Target: phosphopantetheine adenylyltransferase, from the Terrabacteria group.

Target sequence: MVSVAVFAGTFDPFTVGHLDIVRRASTHFETLYVSVCPNPGKQLPRFSLEQRLELIRDAVRGIDNVRVAHFEGLLVEHCRLVGADCIVRGIRSGQDVEYERMLESVNKKLDSKIETIFLLSKPEYCHISSSLVRQLMDINIGIEDLVPNAENGIFKRMND

Starting binder, a 63-residue minibinder: EIEVEIEPLDEDGDIYQVTVREGDFEVEIEFPGRPDKDDDDYQELVNQLIQYLKAILKRELKQ

Predicted structure:
């Protein structure tokens, strides 16, 4: 493998499902960037940008070819800046496909040299999303199985 | 200066439109599904559509 890829998302927060995609994608590229993308409009994230970056860095510490970044604006411009010719996206269900096809179409129009590849979530992770984690936190239900290293000090301090 | 609007295009809420405006110029794009501020995939898509439309609008205004 002689290529650079980007796996982008809001990661609010990064989940074990995201980590599964990162582990699998990292075996196919020389370098994989895990990049936190801009927060939408007036939506306030549950975790600050720095908190999300810290959680991701902790989760991927054991994977030598993964780098953590963030960007503003267009994903394809970020890809150009880091030298990536590939975007990695995860698919949990058939419903994701509509959104992902639209995003791929737009990105291809912006830069035809950047290819998007999709990895299907493993069955045990198909129900895990950042939204689910946030919902469970709102009702004080434990999320230790959904967030990497949730029992460690970093995540615990952010939520305790 | 730049205005962003998201609105439904059908009665069932299966198709939406994002519009970006600056002055007399506007650009828009249709996308599937309904708004859900807690759906990360929806929010990521909409943000990139807005950025895409802004890039198109910026190019048109420079001409």
């Amino acid at each position: 493998m002689v290529s650079v890829a980007v796996f982008a998302g809001t990661f609010d927060p990064f989940t074990v499902g995201h980590l599964d995609i990162v582990r699998r994608a990292s075996t196919h590229f020389e370098t994989l960037y895990v990049s936190v993308c801009p927060n939408p409009g007036k939506q306030l994230p549950r975790f600050s940008l720095e908190q999300r970056l810290e959680l991701i860095r902790d989760a991927v510490r054991g994977i030598d070819n993964v780098r953590v970044a963030h960007f503003e604006g267009l994903l394809v411009e970020h890809c150009r800046l880091v030298g990536a010719d590939c975007i990695v996206r995860g698919i949990r269900s058939g419903q994701d496909v509509e959104y992902e096809r639209m995003l791929e179409s737009v990105n291809k129009k912006l830069d035809s040299k950047i290819e998007t590849i999709f990895l299907l979530s493993k069955p045990e992770y198909c129900h895990i999303s950042s939204s689910l984690v946030r919902q469970l936190m709102d009702i004080n239900i434990g999320i230790e199985d959904l967030v990497p290293n949730a029992e460690n000090g970093i995540f615990k301090r952010m939520n305790d | 200066e730049i205005e962003v609007e998201i609105e439904p295009l059908d009665e069932d809420g299966d198709i939406y439109q994002v519009t970006v405006r600056e002055g007399d110029f506007e650009v828009e794009i249709e996308f599937p599904g309904r708004p859900d501020k807690d759906d990360d995939d929806y929010q990521e898509l909409v943000n990139q559509l807005i950025q895409y439309l802004k890039a198109i609008l910026k190019r048109e205004l420079k001409q």

The structures and binding effects on this page were all computed, not measured, so experiments could turn out differently.

### Trial 1: L45F/N47I

Probably, L45F/N47I left the binder holding the target more tightly than the starting design, so it became the current lead and both swaps were carried forward. Both positions are on the binder's first helix. L45 had packed against the target's Y99, M102 and L103, and F45 covered the same three residues. N47 had only brushed the target's P38 and P40, whereas I47 packed properly against P40. Elsewhere, the binder's F31 gained packing on M102 and its D39 gained a salt bridge with R92, while its E44 lost a hydrogen bond to T10. A likely reason for the gain is extra nonpolar surface facing nonpolar target residues, though the two swaps were never separated.

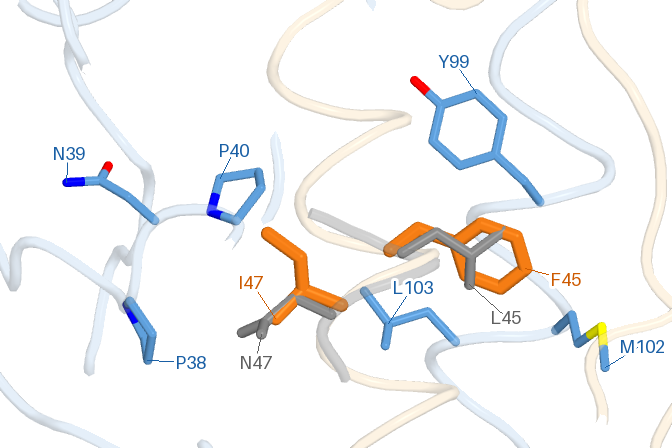
L45F/N47I near the target's P40, Y99, M102 and L103, with the old side chains in gray, the new ones in orange and the target's residues in blue. In every panel, a dashed line is a polar contact in that particular model; the text goes by what most predictions agree on, which may be fewer bonds.

### Trial 2: F45Y/Q48N

According to the structural model, F45Y/Q48N greatly decreased binding to the target, and the current lead stayed in place. In the lead, F45 sat on helix 1 against the target's Y99, M102 and L103. One turn along, Q48 hydrogen-bonded to the backbone of G73 and L75 and packed on L75 and L103. The variant's placement was too uncertain for its new contacts to be read. One possible reason is that tyrosine brought a polar hydroxyl to a largely nonpolar patch, but the shorter N48 may have mattered as much.

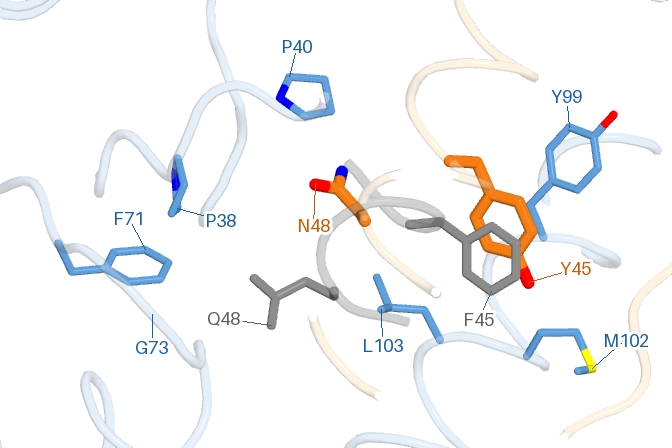
F45Y/Q48N near the target's F71, G73, Y99, M102 and L103.

### Trial 3: D39T/D40N

Applied to this binder, D39T/D40N was predicted to be strongly detrimental to binding the target, so neither swap was kept. These neighbors lie where the loop runs into helix 1. D39 had made a salt bridge with the target's R92, despite sitting near the acidic D96. D40 had paired with R134 and hydrogen-bonded to T10 and S130. No reliable pose came out for the variant. Threonine and asparagine are both uncharged, so the likeliest explanation is the loss of two negative charges facing target arginines.

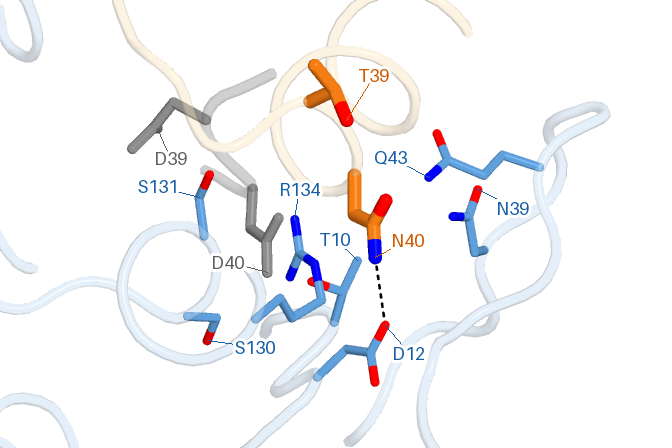
D39T/D40N near the target's T10, S130, S131 and R134.

### Trial 4: D41M/E44P

D41M/E44P, when placed in the current lead, shifted predicted binding to the target very unfavorably, and the lead was unchanged. D41, on helix 1, had formed a salt bridge with the target's R92 while lying close to the like-charged E100. E44, a turn further on, had paired with R89 and packed on C37. The model gave no dependable position for either replacement. Proline commonly disrupts the middle of a helix, which may be the main reason here, although M41 also gave up a charge opposite R92.

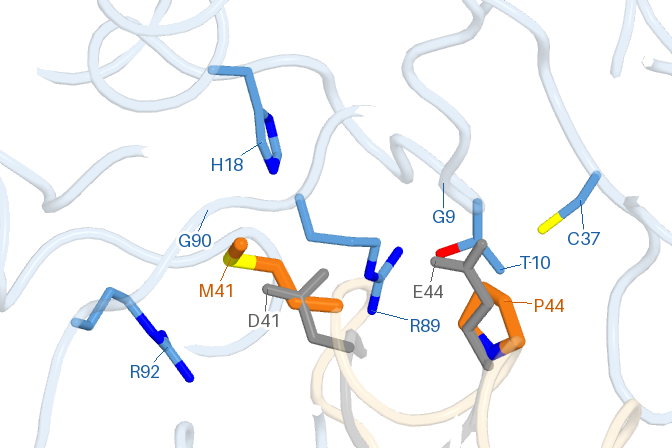
D41M/E44P near the target's C37, R89 and R92.

### Trial 5: P32W/Q51W

Relative to the current lead, P32W/Q51W made the predicted interaction with the target much weaker, and it was set aside. P32, on strand 3, had packed on the target's E98 and Y99, but W32 only grazed Y99. On helix 1, W51 packed on G73 and L74 just as Q51 had. Other contacts shifted too: the binder's F31 lost its packing on M102, and R34 lost its salt bridge with D96. The bulk of W32 may have disturbed this edge of the interface, but the contacts don't prove it.

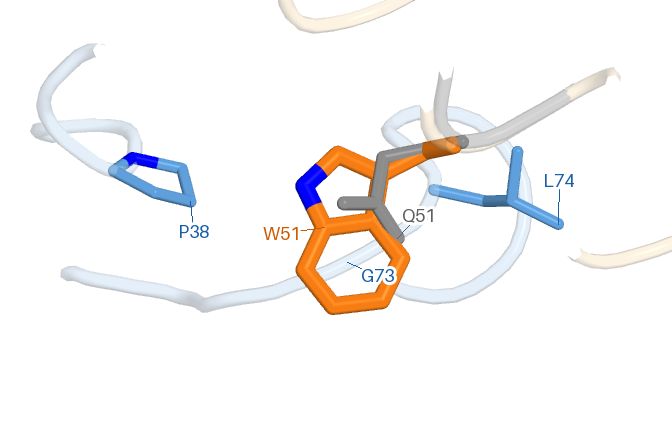
Q51W near the target's P38, G73 and L74.

### Trial 6: E30H/D41E

Owing to E30H/D41E, the modelled complex weakened greatly, and the lead remained as it was. Residue 30, on strand 3, only skimmed the target's M102 both before and after the swap. On helix 1, E41 kept the salt bridge that D41 had made with R92 and also packed on that arginine, but it now lay near both D96 and E100. Away from the swaps, the binder's Q48 lost its hydrogen bond to the backbone of G73 and its packing on L75. The longer acid may have met more repulsion from the target's acids, which would explain only part of so large a drop.

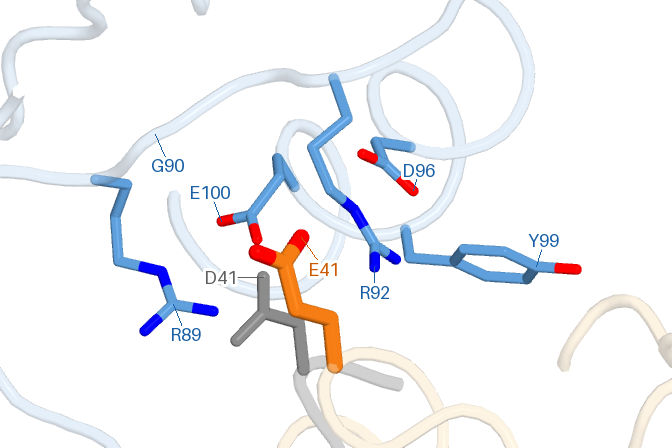
D41E near the target's R92, D96 and E100.

### Trial 7: R34N/Q43L

Probably, R34N/Q43L left the binder holding the target about as tightly as before, so the current lead was kept. R34, in the loop before helix 1, had formed a salt bridge with the target's D96 and packed on Y99, though it also sat near the like-charged R92. N34 merely grazed Y99. Q43, on helix 1, had touched P40 only lightly, and L43 had no lasting contact. The binder's E44 lost its salt bridge with R89, while D36 gained a hydrogen bond to S131 and the backbone of D38 gained one to R134. These gains may have offset the losses.

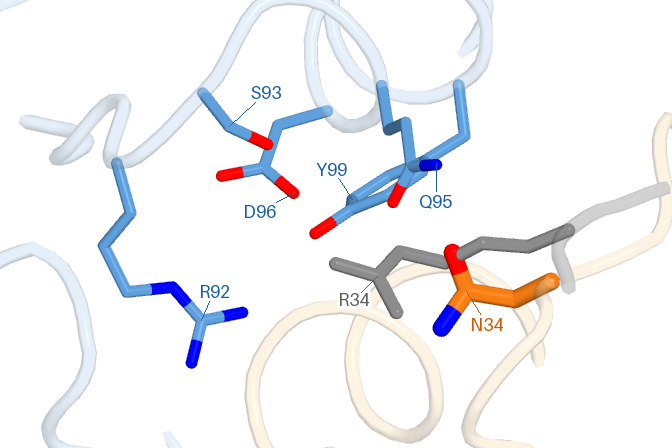
R34N near the target's R92, D96 and Y99.

### Trial 8: D39E/Y42P

According to the structural model, D39E/Y42P decreased binding to the target by a wide margin, and the lead stood. D39, in the loop, had held a salt bridge with the target's R92. Y42, on helix 1, had packed on Y99. Neither new side chain could be placed with confidence. E39 kept the negative charge, so the likelier culprit is P42, which removed an aromatic side chain and put a helix-disrupting residue in its place. Without D39E on its own, that remains a guess.

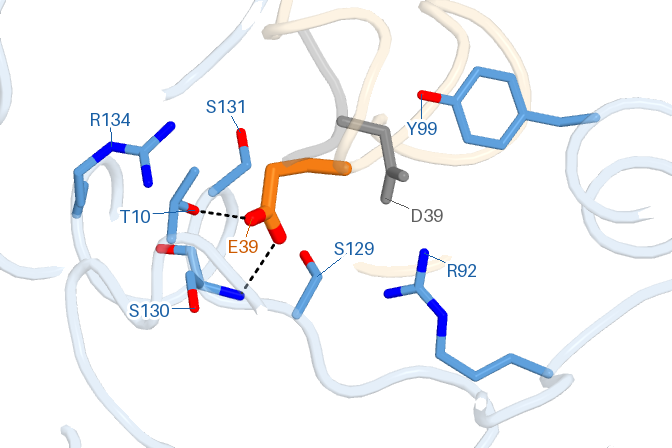
D39E near the target's R92, Y99, S130 and R134.

### Trial 9: I29N/Y52F

Applied to this binder, I29N/Y52F was predicted to be highly detrimental to binding the target, and the current lead was retained. I29, on strand 3, had packed on the target's M102. Y52, toward the far end of helix 1, had packed on V106, K109 and L110. The variant's pose was not trustworthy enough to show what replaced those contacts. N29 set a polar side chain against a nonpolar methionine, a plausible reason for the loss. Phenylalanine keeps the aromatic ring of Y52, but the cost of losing the hydroxyl was not tested separately.

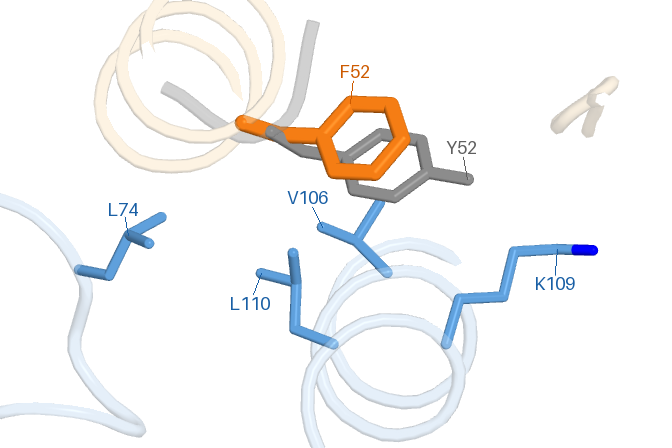
Y52F near the target's L74, V106, K109 and L110.

### Trial 10: R34Y/F45Q

R34Y/F45Q, when placed in the current lead, shifted predicted binding to the target sharply in the unfavorable direction, so the lead did not change. The loop residue R34 had paired with the target's D96 and packed on Y99. F45 had covered Y99, M102 and L103 from helix 1. Neither replacement had a pose worth interpreting. Polar Q45 suits that nonpolar patch poorly, which probably counted for more than the swap at 34, since R34N in trial 7 came with no predicted loss.

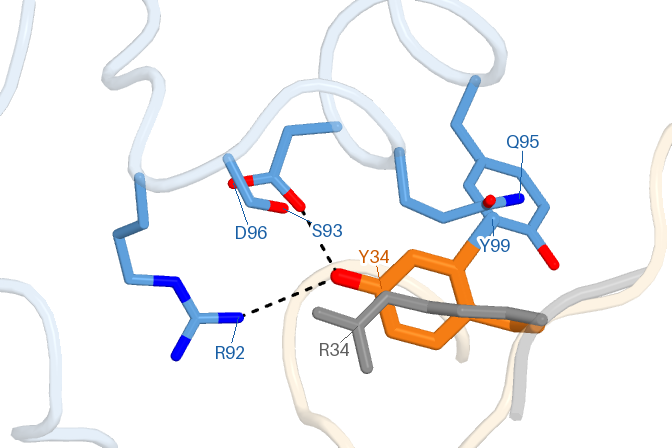
R34Y near the target's R92, D96 and Y99.

### Trial 11: E44M/F45L

Relative to the current lead, E44M/F45L made the predicted interaction with the target neither clearly stronger nor clearly weaker, and the lead was kept. Both residues are on helix 1. E44 had formed a salt bridge with the target's R89 and packed on C37; M44 gave up the charge pair and packed on G9 and C37. L45 rested on Y99, M102 and L103, just as F45 had. The binder's F31 lost its packing on M102, while D38 gained a salt bridge with R134. Leucine and phenylalanine are both nonpolar, which may be why either could serve at 45.

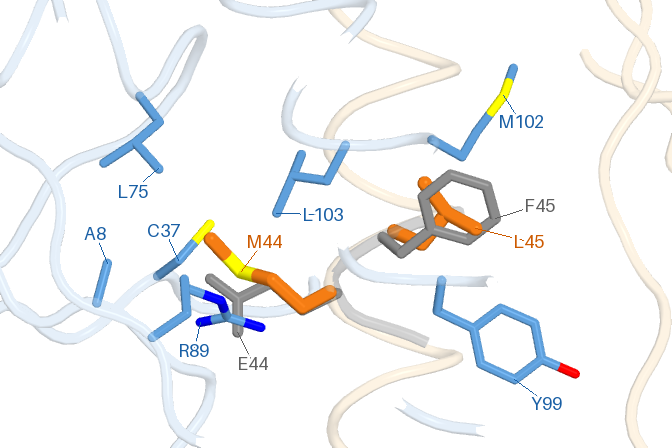
E44M/F45L near the target's A8, C37, R89, Y99, M102 and L103.

### Trial 12: D41N/F45I

Owing to D41N/F45I, the modelled complex weakened severely, and the current lead was untouched. D41 had made a salt bridge with the target's R92, and F45 had packed on Y99, M102 and L103. The prediction offered no firm position for either new residue. Asparagine is close to aspartate in size but uncharged, so the lost attraction to R92 is a reasonable explanation. The share due to I45 is unknown; it is nonpolar, like the L45 that came with no clear change in trial 11.

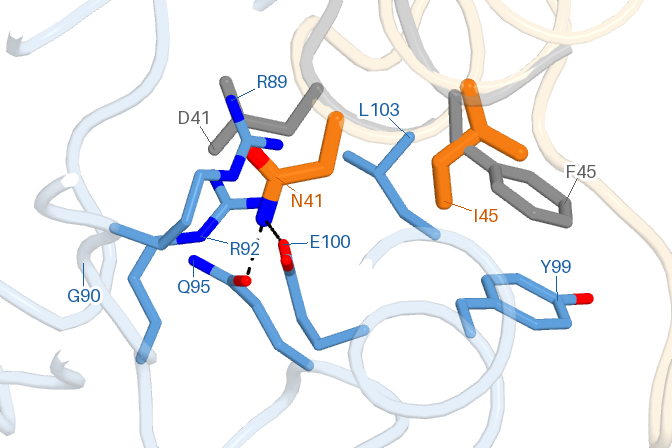
D41N/F45I near the target's R92, Y99, E100 and L103.

### Trial 13: Y42E/Q48A

Probably, Y42E/Q48A left the binder holding the target far less tightly, and neither swap was carried forward. On helix 1, Y42 had packed on the target's Y99, and Q48 had hydrogen-bonded to the backbone of G73 and L75 while packing on L75 and L103. The variant could not be placed reliably. Alanine's side chain cannot form hydrogen bonds, so losing those backbone contacts is one likely cause. E42 also replaced an aromatic ring with a charge, and the two effects can't be told apart.

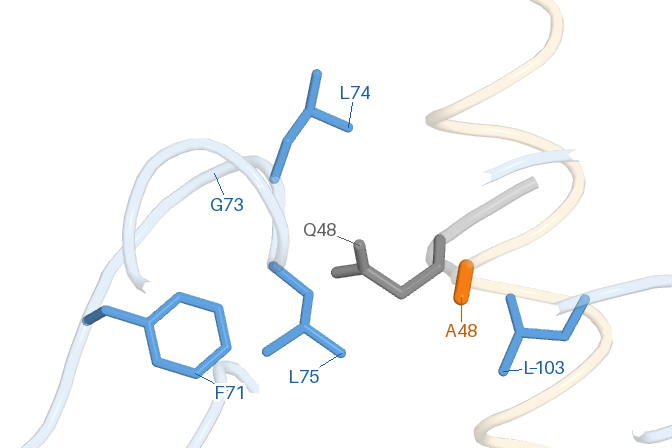
Q48A near the target's G73, L74, L75 and L103.

### Trial 14: F31Y/Q48H

According to the structural model, F31Y/Q48H strongly decreased binding to the target, leaving the current lead in place. F31, on strand 3, had packed on the target's M102, and Q48 had joined the backbone of G73 and L75 from helix 1. The pose was again too doubtful to supply new contacts. Histidine can also form hydrogen bonds, but its ring differs in shape from glutamine's flexible chain and may not have fitted the same spot. F31Y may have contributed as well.

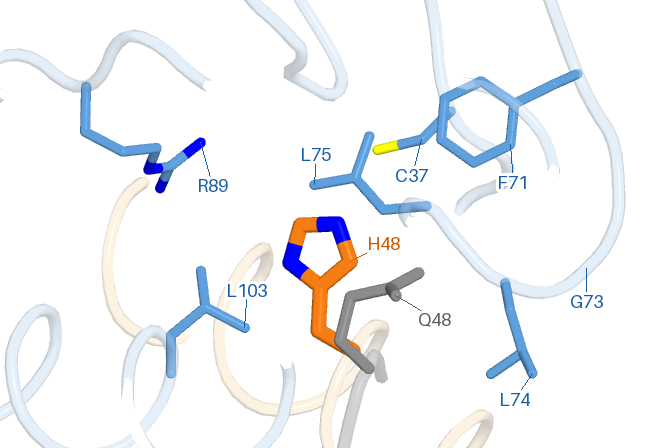
Q48H near the target's G73, L74, L75 and L103.

### Trial 15: E44M/Q51D

Applied to this binder, E44M/Q51D was predicted to be beneficial for binding the target; it became the new lead, and both swaps were carried forward. M44 replaced a salt bridge with the target's R89 by packing on A8, and kept the packing on C37. Further along helix 1, Q51 had packed on G73 and L74, and D51 kept only L74. The binder's Q48 gained packing on L74, while D40 lost its hydrogen bond to S130. Nonpolar methionine beside alanine and cysteine is a plausible source of the gain. Still, E44M brought no clear change alongside F45L in trial 11, so the role of Q51D stays open.

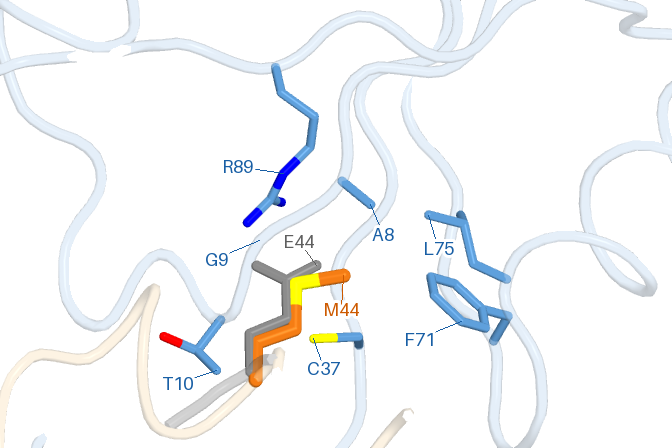
E44M near the target's A8, C37 and R89.

### Trial 16: F31I/D36T

F31I/D36T, when placed in the new lead, shifted predicted binding to the target unfavorably, and the lead held. On strand 3, I31 still packed on the target's M102, as F31 had. In the loop, D36 had touched S131 only faintly, and T36 lost even that. The binder's D38 gained a salt bridge with R134, which evidently did not make up the difference. Isoleucine is smaller than phenylalanine and has no ring, so it may have covered M102 less well, but the listed contacts explain little.

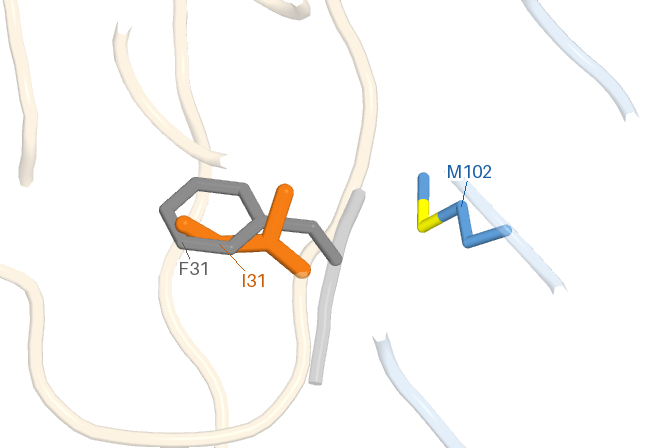
F31I near the target's M102.

### Trial 17: D40E/D41W

Relative to the current lead, D40E/D41W made the predicted interaction with the target far weaker, so it was dropped. D40 had hydrogen-bonded to the target's T10 and paired with R134; E40 paired with R92 instead and hydrogen-bonded to H18 and the backbone of S130. D41 had held the salt bridge with R92. W41 packed on G90, R92, D96 and E100 and hydrogen-bonded to the backbone of G90. More contact did not mean better predicted binding here, perhaps because the pair now offered one negative charge to the target's arginines rather than two.

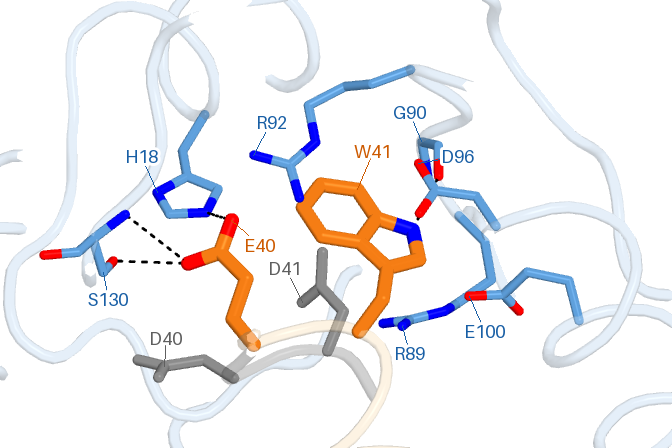
D40E/D41W near the target's H18, G90, R92, D96, E100 and S130.

### Trial 18: F31K/Y42L

Owing to F31K/Y42L, the modelled complex weakened drastically, and the lead from trial 15 stood. F31 had packed on the target's M102 and Y42 on its Y99, from strand 3 and helix 1 respectively. No new contacts could be read with any confidence. Lysine put a positive charge where a nonpolar ring had faced methionine, which is a likely reason. L42 stayed nonpolar but lost its aromatic ring, and its own effect is unknown.

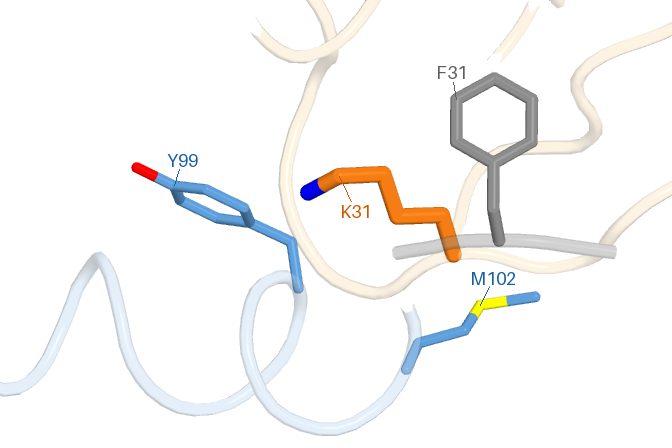
F31K near the target's Y99 and M102, with the variant laid onto the earlier design's pose.

### Final design

The overall best was the design from trial 15, which carries L45F, N47I, E44M and Q51D and was predicted to bind far better than the start.

Final binder: EIEVEIEPLDEDGDIYQVTVREGDFEVEIEFPGRPDKDDDDYQMFVIQLIDYLKAILKRELKQ

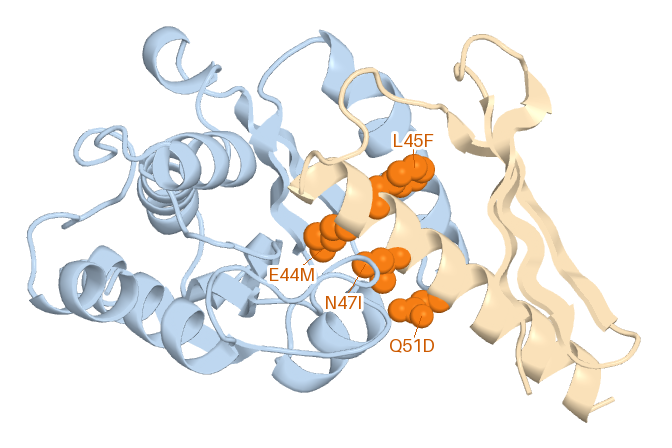
The whole final complex, with the target in pale blue, the binder in pale orange and the side chains that differ from the start as orange spheres.

### What this target wants from a binder

The predictions favor a nonpolar face on helix 1 and strand 3, set against the target's Y99, M102 and L103. Position 45 suited phenylalanine or leucine, while trials with tyrosine, glutamine or isoleucine there fell far behind, always with a second swap. Phenylalanine at 31 and tyrosine at 42 were also best left alone, as was the pair I29 and Y52. Isoleucine at 47 and methionine at 44 appeared only in pairs when the design improved, so their separate value is uncertain.

At the start of the helix, the predictions favor aspartate at 39, 40 and 41, facing R92 and R134. Every change tried there scored poorly, including glutamate, so charge alone did not seem to be enough. Glutamine at 48, bonded to the backbone of G73 and L75, was likewise never replaced without a large predicted loss.

Position 34 looked more tolerant, since asparagine there came with no clear change. Position 51 accepted aspartate in a winning pair, whereas tryptophan there, together with tryptophan at 32, did badly. What to avoid, on these predictions, is polar or charged residues on the nonpolar face, proline within the helix, and the loss of the aspartates facing the arginines. Because every trial changed two residues, these remain leads to test one swap at a time.